# Mutations in a nanobody against divalent cation tolerance protein

Divalent cation tolerance protein, the target: MSGGGCGMTRAIVVQTATALLEEAERIAQALLEEGLAACVQITPIRSRYVWKGRIERQDEHLLLIKTREDLFESVHGRILALHGYEQPEVIALPVSDGDPGYLAWIAEVTRRRD

Starting nanobody, numbered sequentially rather than by an antibody scheme: EVQLLESGGGEVQPGGSLRLSCAASGFTYDKYRESWYRQAPGKQREWVSTITSDGSTYYAESVKGRFTISRDNAKNTLYLQMSSLRAEDTAVYYCAKQPVVDRPEQNGENIIYWGQGTLVTVKP

The predicted pose of the binder on its target:
Amino acid sequence: MSGGGCGMTRAIVVQTATALLEEAERIAQALLEEGLAACVQITPIRSRYVWKGRIERQDEHLLLIKTREDLFESVHGRILALHGYEQPEVIALPVSDGDPGYLAWIAEVTRRRD
Amino acid sequence: EVQLLESGGGEVQPGGSLRLSCAASGFTYDKYRESWYRQAPGKQREWVSTITSDGSTYYAESVKGRFTISRDNAKNTLYLQMSSLRAEDTAVYYCAKQPVVDRPEQNGENIIYWGQGTLVTVKP
């Protein structure tokens, strides 16, 4: 990156999953209102995971959170402020490529609030 | 009976410091996530900071480097140390306490308990 375009950060998708839909909706609303995410998609999922030597099953709600990479710490903390699990899944997936207009929109909507 | 009571608010000059406290009583659950929020006149309630059950801390961008969240488990008290205060920090500050679980089916509700708030005014 050179010139006046320097400083644009990569888009990421942050993933987390909640047991309750209303919990997912509260997290999504908070992130959008506070400019920490441009878009949050919520989908029902069935999770299988290893817990204390057993394979467990849980119906959950997956959130796909479109935001900037440099906002991850803030998004993570905000999710933890609302999430019911002690150690929830919160991971970031880099967006390796995308429609330039869409990526620019993510950056614009999540521009730092001061 | 579950109670959260904030204290330590008041008037302060720009650049000054205050320490807020939140005394908790009546909570019987083992693990909690604890947070500070604030609400300025005419605005929505805004998240400020969170401390997790394992002691990790997180901050809103607007307060990073200026505010420090901590707790004293022996006193069942949550703290917010605020420094380098600015006019935009004027708000009613609320503490919040949320039980957390390690297994989804143990939590039928996601209840957040709120205090009544303490006013912080940063004078021009």

All structures and effects on binding came from computation, and none was tested in the laboratory.

## T50->F

The first candidate placed phenylalanine at T50 in the binder's CDR2, where threonine had rested against target A81. It was predicted to bind far more weakly than the starting design, which remained the baseline. No reliable complex emerged, possibly because the ring was too large for a position so close to the target helix.

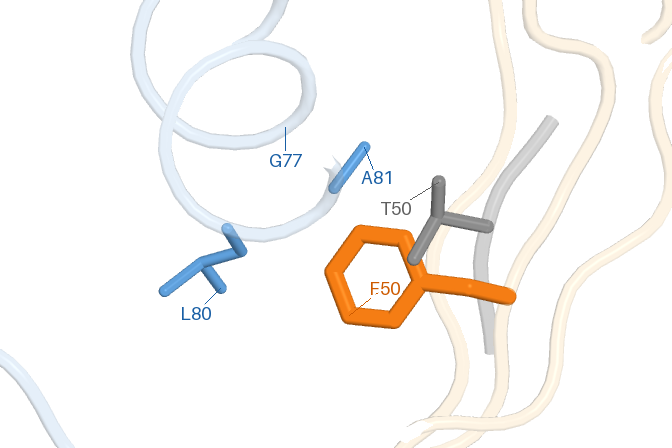
Binder T50->F beside target G77, L80 and A81, with the old side chain in gray, the new one in orange and target residues in blue. Dashes in these pictures mark polar contacts in a single prediction; the text goes by what most predictions agree on, which may be fewer bonds.

## R33->H + Q98->K

In CDR1, R33 had touched target L80 and hydrogen-bonded to the backbone of L80, H83, Y85 and E86; in CDR3, Q98 had bonded to the target backbone at L82 and H83. With histidine and lysine in their places, the modelled interface improved greatly, and this candidate became the baseline.

H33 lay against target L80 and E86, keeping only the bond to the E86 backbone, while K98 leaned on target L82. The backbone of binder Y59 gained a bond to target S74, and binder W47 lost contact with target A81. Close fit may have mattered more than the hydrogen bonds given up, although neither mutation could be credited separately.

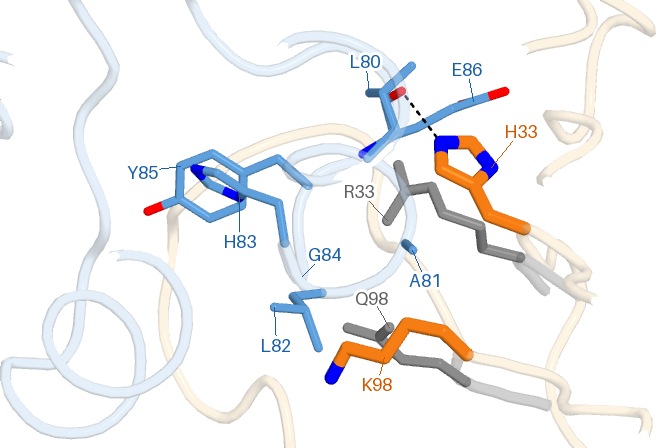
Binder R33->H + Q98->K along the target stretch from L80 to E86.

## T50->W + N110->D

Tryptophan replaced binder T50, next to target A81, and aspartate replaced N110 of CDR3, which had hydrogen-bonded to target E22 and R26. The candidate was predicted to bind far worse, could not be placed with confidence, and was dropped. Bulk at position 50 was again a plausible cause, and a negative charge near target E22 may have added repulsion.

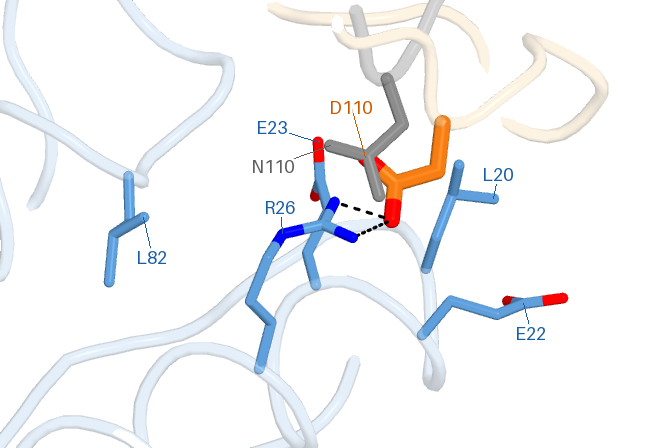
Binder N110->D with target E22, E23 and R26.

## Y58->R + V100->L

Y58 in CDR2 had covered target helix residues H76, G77 and L80, and V100 in CDR3 had sat against the target loop at G84, Y85 and E86. When they became arginine and leucine, the modelled interaction got much weaker, so the baseline stood. No dependable binding mode was found. Loss of the flat ring, crowding by the longer leucine, or both could have been responsible.

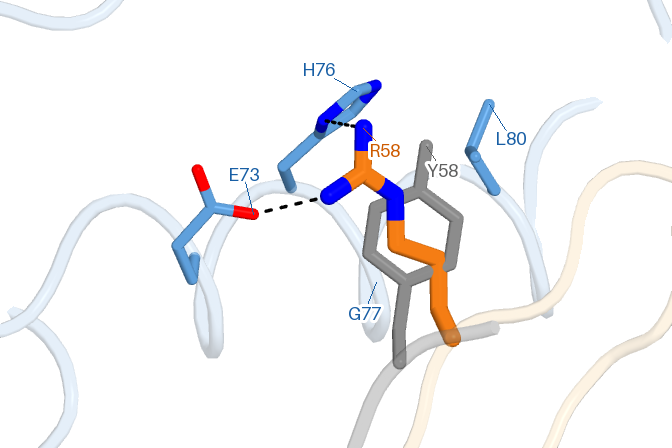
Binder Y58->R with target E73, H76, G77 and L80.

## T50->K + R103->I

This candidate put lysine at binder T50, the neighbour of target A81, and isoleucine at R103 in CDR3, which had lain against target W51. The modelled interface deteriorated severely, leaving no trustworthy arrangement, and neither mutation was kept. Aromatic and charged replacements at position 50 had fared alike, suggesting a size limit, though only phenylalanine had been tried alone.

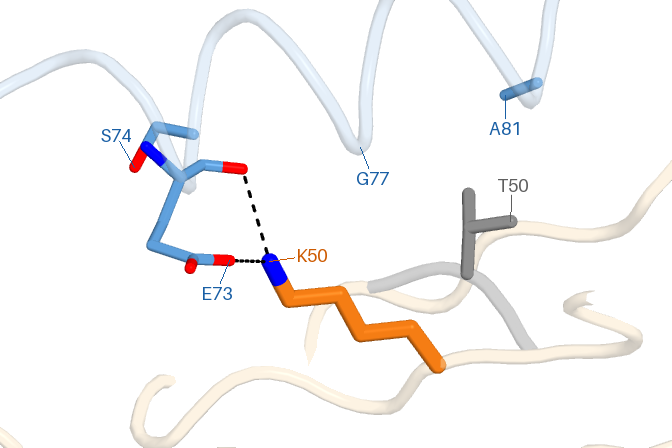
Binder T50->K near target S74, G77 and A81.

## H33->W + K98->H

Binder H33, in contact with target L80 and E86, became tryptophan, and binder K98, against target L82, became histidine. The pair was predicted to bind far more weakly and was set aside. Without a credible complex the cause was uncertain, but tryptophan may have overfilled the space that histidine occupied.

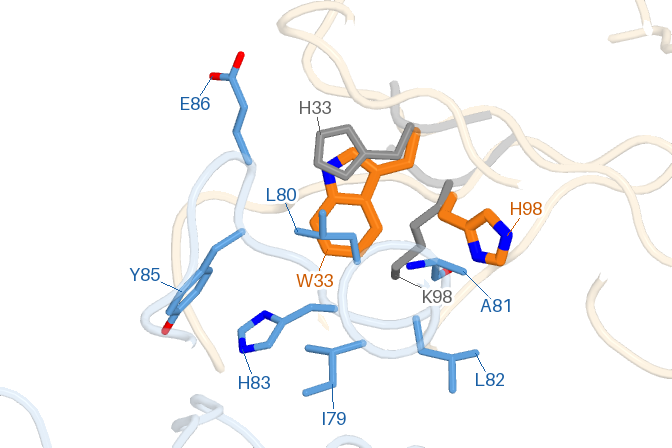
Binder H33->W + K98->H, superimposed on the baseline pose, with target L80, L82 and E86.

## H33->K

Lysine alone was substituted for binder H33, which had touched target L80 and E86 and bonded to the E86 backbone. This candidate was predicted to bind worse, and histidine stayed. K33 still touched both residues but bonded to the target backbone at L80, H83 and Y85. Despite some gains elsewhere, binder Y59 and E61 lost their bonds to target S74. A compact ring perhaps seated the nanobody better than a long, positive side chain did.

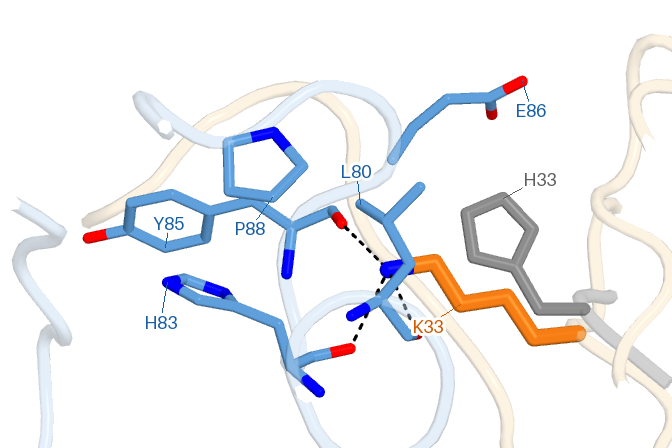
Binder H33->K among target L80, H83, Y85 and E86.

## D102->M + R103->F

The CDR3 neighbours D102 and R103 had both contacted target W51, with the aspartate close to the like charge of target E86. Exchanging them for methionine and phenylalanine left predicted binding about the same, and the baseline was retained. M102 only grazed target W51 and E86, whereas F103 settled against target Y49 and Y85. New aromatic contacts and relief of repulsion may have offset the looser hold on W51.

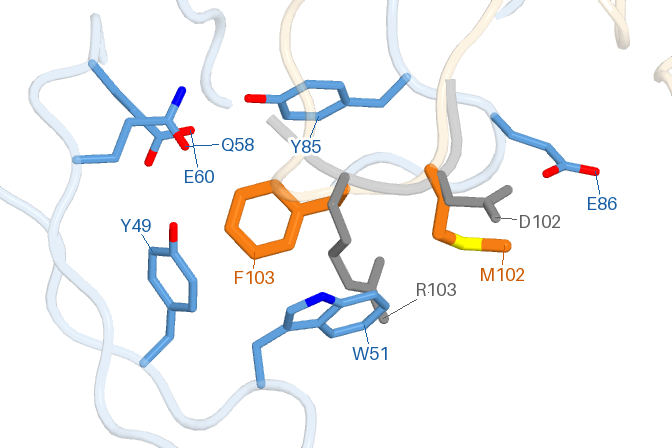
Binder D102->M + R103->F with target Y49, W51, Y85 and E86.

## R103->Y + P104->R

Tyrosine took the place of binder R103, beside target W51. Arginine replaced P104 in CDR3, which had touched target Y49 and Y85 and bonded through its backbone to target Q58. The modelled interaction got weaker, and the pair was not adopted. Y103 met target Y85 and R104 met target W51, but the proline's former contacts were gone from position 104. Its rigid ring may have helped shape this part of the loop.

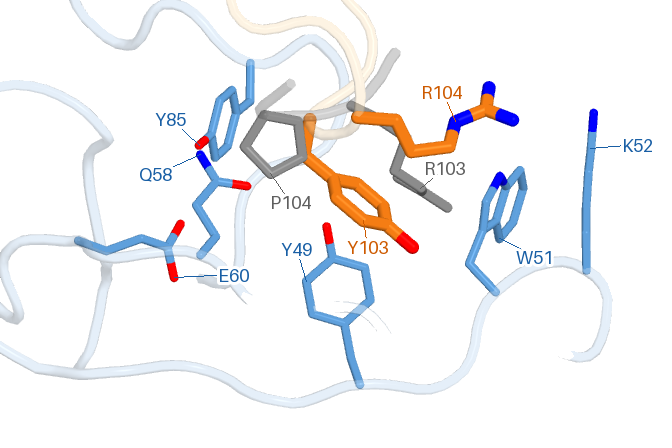
Binder R103->Y + P104->R with target Y49, W51, Q58 and Y85.

## Y58->N + V100->W

Here binder Y58, lying across target H76, G77 and L80, became asparagine, and binder V100, against target G84 to E86, became tryptophan. Predicted binding was far worse, with no convincing placement, and the baseline was unchanged. The pair probably removed useful surface from the target helix while forcing bulk against the loop, but the effects could not be separated.

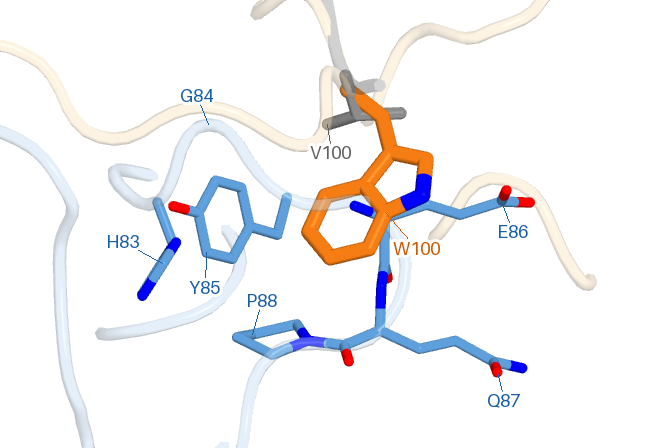
Binder V100->W, overlaid on the baseline pose, with target G84, Y85 and E86.

## S53->R + R103->P

S53 in CDR2 had hydrogen-bonded to target E86, and binder R103 had rested on target W51. With arginine at 53 and proline at 103, the nanobody was predicted to bind more tightly, and both mutations entered the baseline.

R53 formed a salt bridge with target E86, while K31 in CDR1 lost its own. P103 lay against target Y49 and Y85 and bonded through its backbone to W51, and binder P104 reached target E56. The gain could have reflected better charge pairing, a stiffer CDR3 fitted to the aromatic residues, or both.

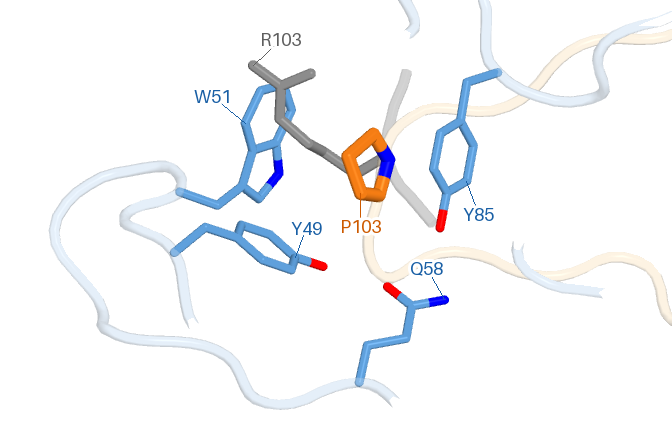
Binder R103->P with target Y49, W51, Q58 and Y85.

## V100->N

Binder V100, nestled against target G84, Y85 and E86, was changed to asparagine. The modelled interface deteriorated sharply, so valine was kept. No reliable complex was obtained. Because asparagine is of broadly similar size, the result suggested a need for valine's nonpolar surface or its particular shape.

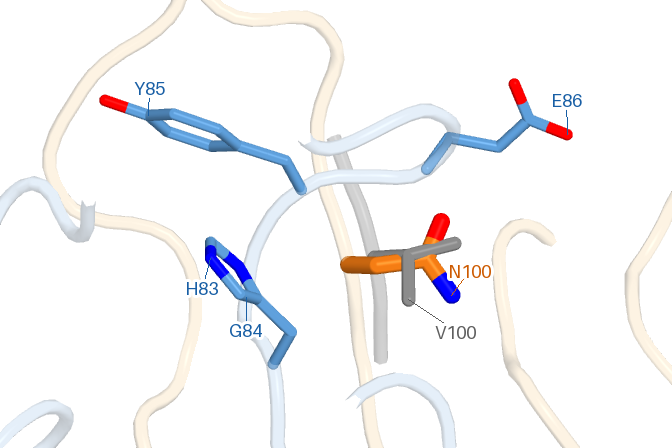
Binder V100->N beside the target loop from H83 to E86.

## D102->V

Valine replaced binder D102, which had touched target W51 and sat near the negative charge of target E86. The modelled interaction was essentially unchanged, and aspartate remained in the baseline. V102 contacted both target residues, while binder W47 regained target A81 and binder V101 lost target Y85. The neighbouring like charges had apparently cost little.

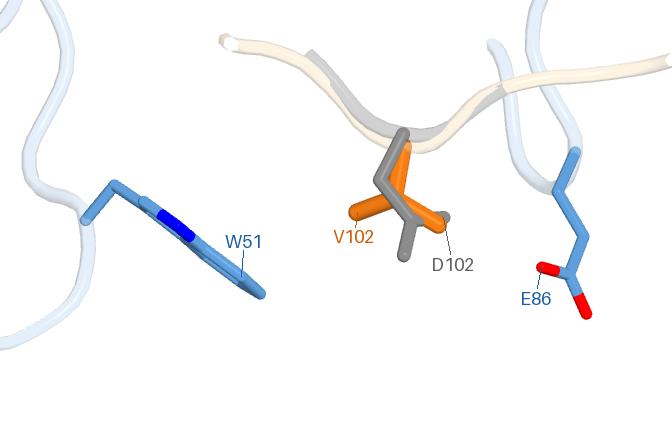
Binder D102->V with target W51 and E86.

## V100->L

Leucine was next tried by itself at binder V100, facing target G84, Y85 and E86. The candidate was predicted to bind far more weakly, lacked a well-defined position on the target, and was discarded. Hydrophobicity thus seemed insufficient: the site probably required a short side chain branched close to the backbone. This mutation alone could also have accounted for the outcome of Y58->R + V100->L.

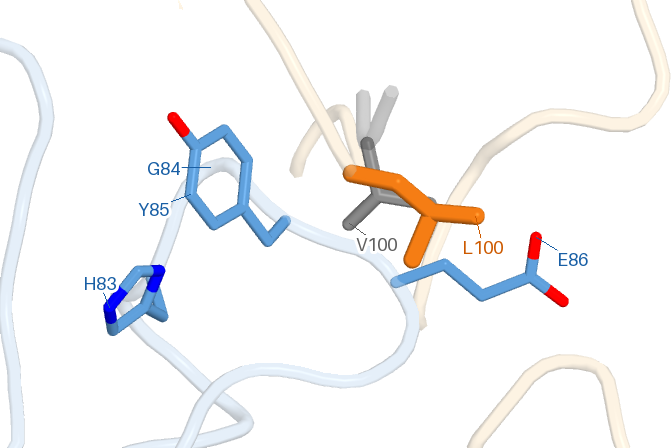
Binder V100->L, placed on the baseline pose, with target H83 to E86.

## N110->Q

In the current baseline, binder N110 touched target E22 and bonded through its backbone to target R26. Lengthening it to glutamine gave a candidate that was predicted to bind better and became the baseline.

Q110 lay against target G84 and hydrogen-bonded to its backbone. Binder K98 and P104 gained contacts with target H83 and Y49, respectively, and binder Q106 bonded to target E23. The extra methylene probably let the amide reach the target loop, helping the rest of CDR3 to settle.

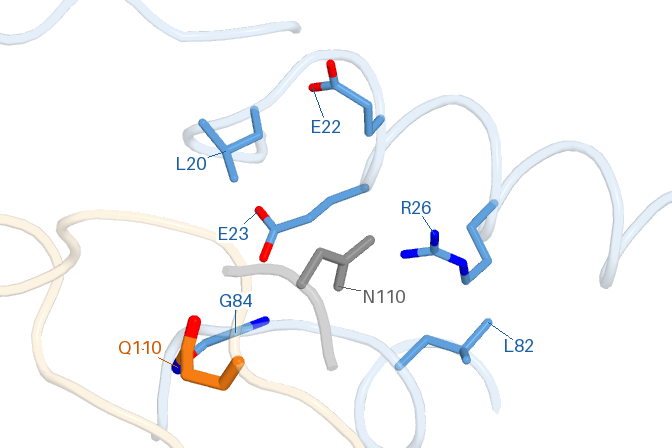
Binder N110->Q with target E22, E23, R26 and G84.

## R53->S + P103->R

This pair restored the starting residues at binder R53, salt-bridged to target E86, and binder P103, which now touched target Y85 and bonded through its backbone to Q58. The modelled interaction got weaker, and the baseline held. S53 hydrogen-bonded to target E86, binder K31 recovered its salt bridge there, and R103 returned to target W51, but binder Q106 lost target A19 and E23. Arginine and proline, as a pair, therefore still appeared useful alongside Q110.

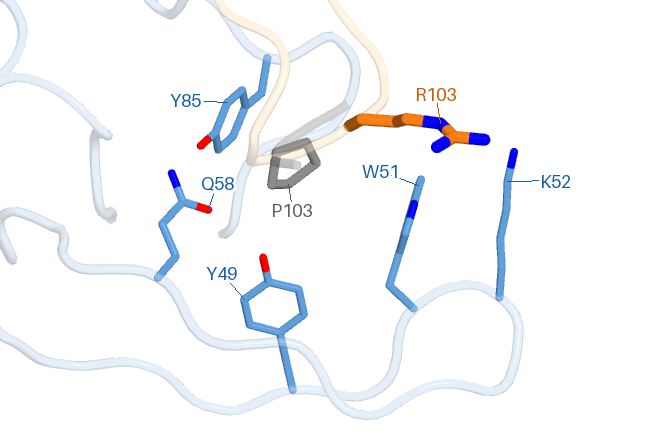
Binder P103->R with target Y49, W51, Q58 and Y85.

## R53->G + Y59->M

Within CDR2, glycine replaced R53, the charge partner of target E86, and methionine replaced Y59, whose backbone had bonded to target S74. The nanobody was predicted to bind worse, and neither mutation was carried forward. M59 preserved the backbone bond, but G53 made no lasting contact. Binder K31 again paired with target E86, while binder E109 lost its salt bridge to target R26. K31 may have been an incomplete substitute for the arginine, although methionine could also have contributed.

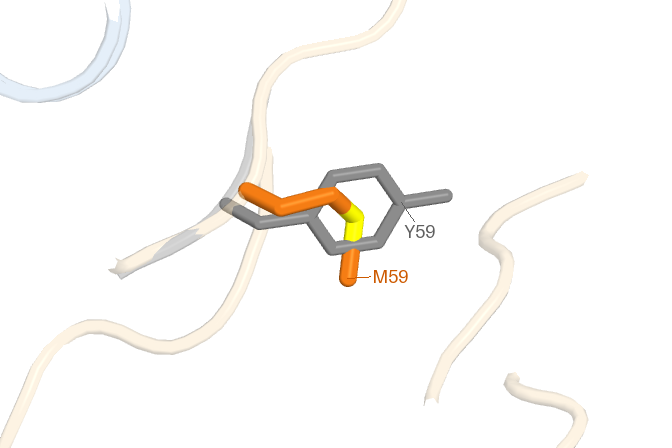
Binder Y59->M, with no target residue near enough to be drawn.

## Y59->H + D102->N

Histidine was introduced at binder Y59, whose backbone bonded to target S74, and asparagine at binder D102, beside target W51 and E86. The modelled interface deteriorated, leaving the baseline in place. N102 kept the W51 contact and hydrogen-bonded to E86, but H59 only brushed S74. Binder K98 also lost target H83, and binder Q106 lost target A19 and E23. Since position 102 had tolerated other uncharged residues, Y59->H was the likelier cause, though it was not tested alone.

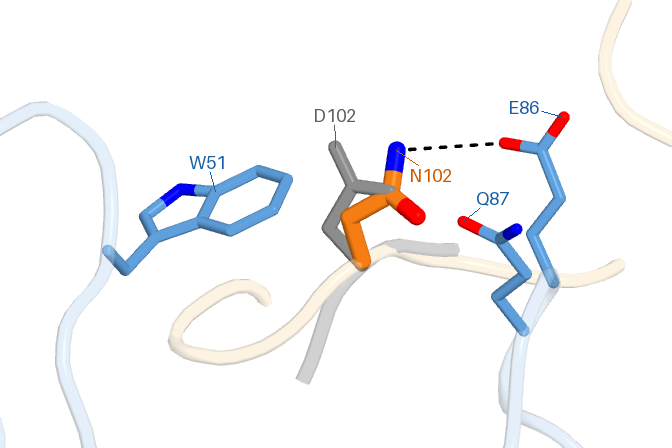
Binder D102->N with target W51, E86 and Q87.

## What the target wanted from a binder

The best design overall carried R33->H + S53->R + Q98->K + R103->P + N110->Q. Its interface was modelled with confidence, and it was predicted to bind far more tightly than the starting nanobody.

Its sequence was: EVQLLESGGGEVQPGGSLRLSCAASGFTYDKYHESWYRQAPGKQREWVSTITRDGSTYYAESVKGRFTISRDNAKNTLYLQMSSLRAEDTAVYYCAKKPVVDPPEQNGEQIIYWGQGTLVTVKP

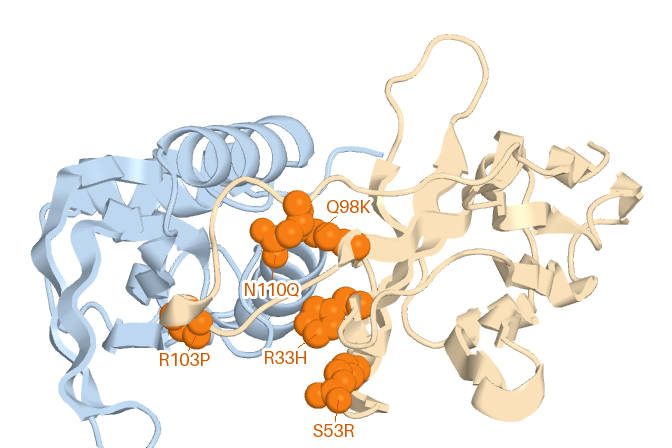
The whole final complex, with the target in pale blue, the binder in pale orange and side chains that differ from the start as orange spheres.

The predictions favored a close fit around target L80 to E86. On the binder, this meant a small, branched, nonpolar valine at 100, with the V101 backbone bonded to that of target G84 and E86. It also meant a compact histidine at 33, introduced together with lysine at 98, and an amide at 110 long enough to reach target G84. A positive arginine at 53, facing target E86, was favored jointly with proline at 103, which joined binder P104 against the aromatic patch of target Y49, W51 and Y85.

Along the target helix, the favored design kept binder Y37, W47 and Y58 as aromatic contacts and a small threonine at 50. Binder E61, K64 and the Y59 backbone hydrogen-bonded to target S74, and K64 paired with target E73.

The predictions argued most strongly against large residues at binder position 50 and against every replacement tried for V100, even leucine. Lysine at 33 was also disfavored. Replacing Y58, Y59 or P104 looked risky, although each was changed only alongside another mutation. Removing the negative charge at binder position 102 brought no predicted benefit.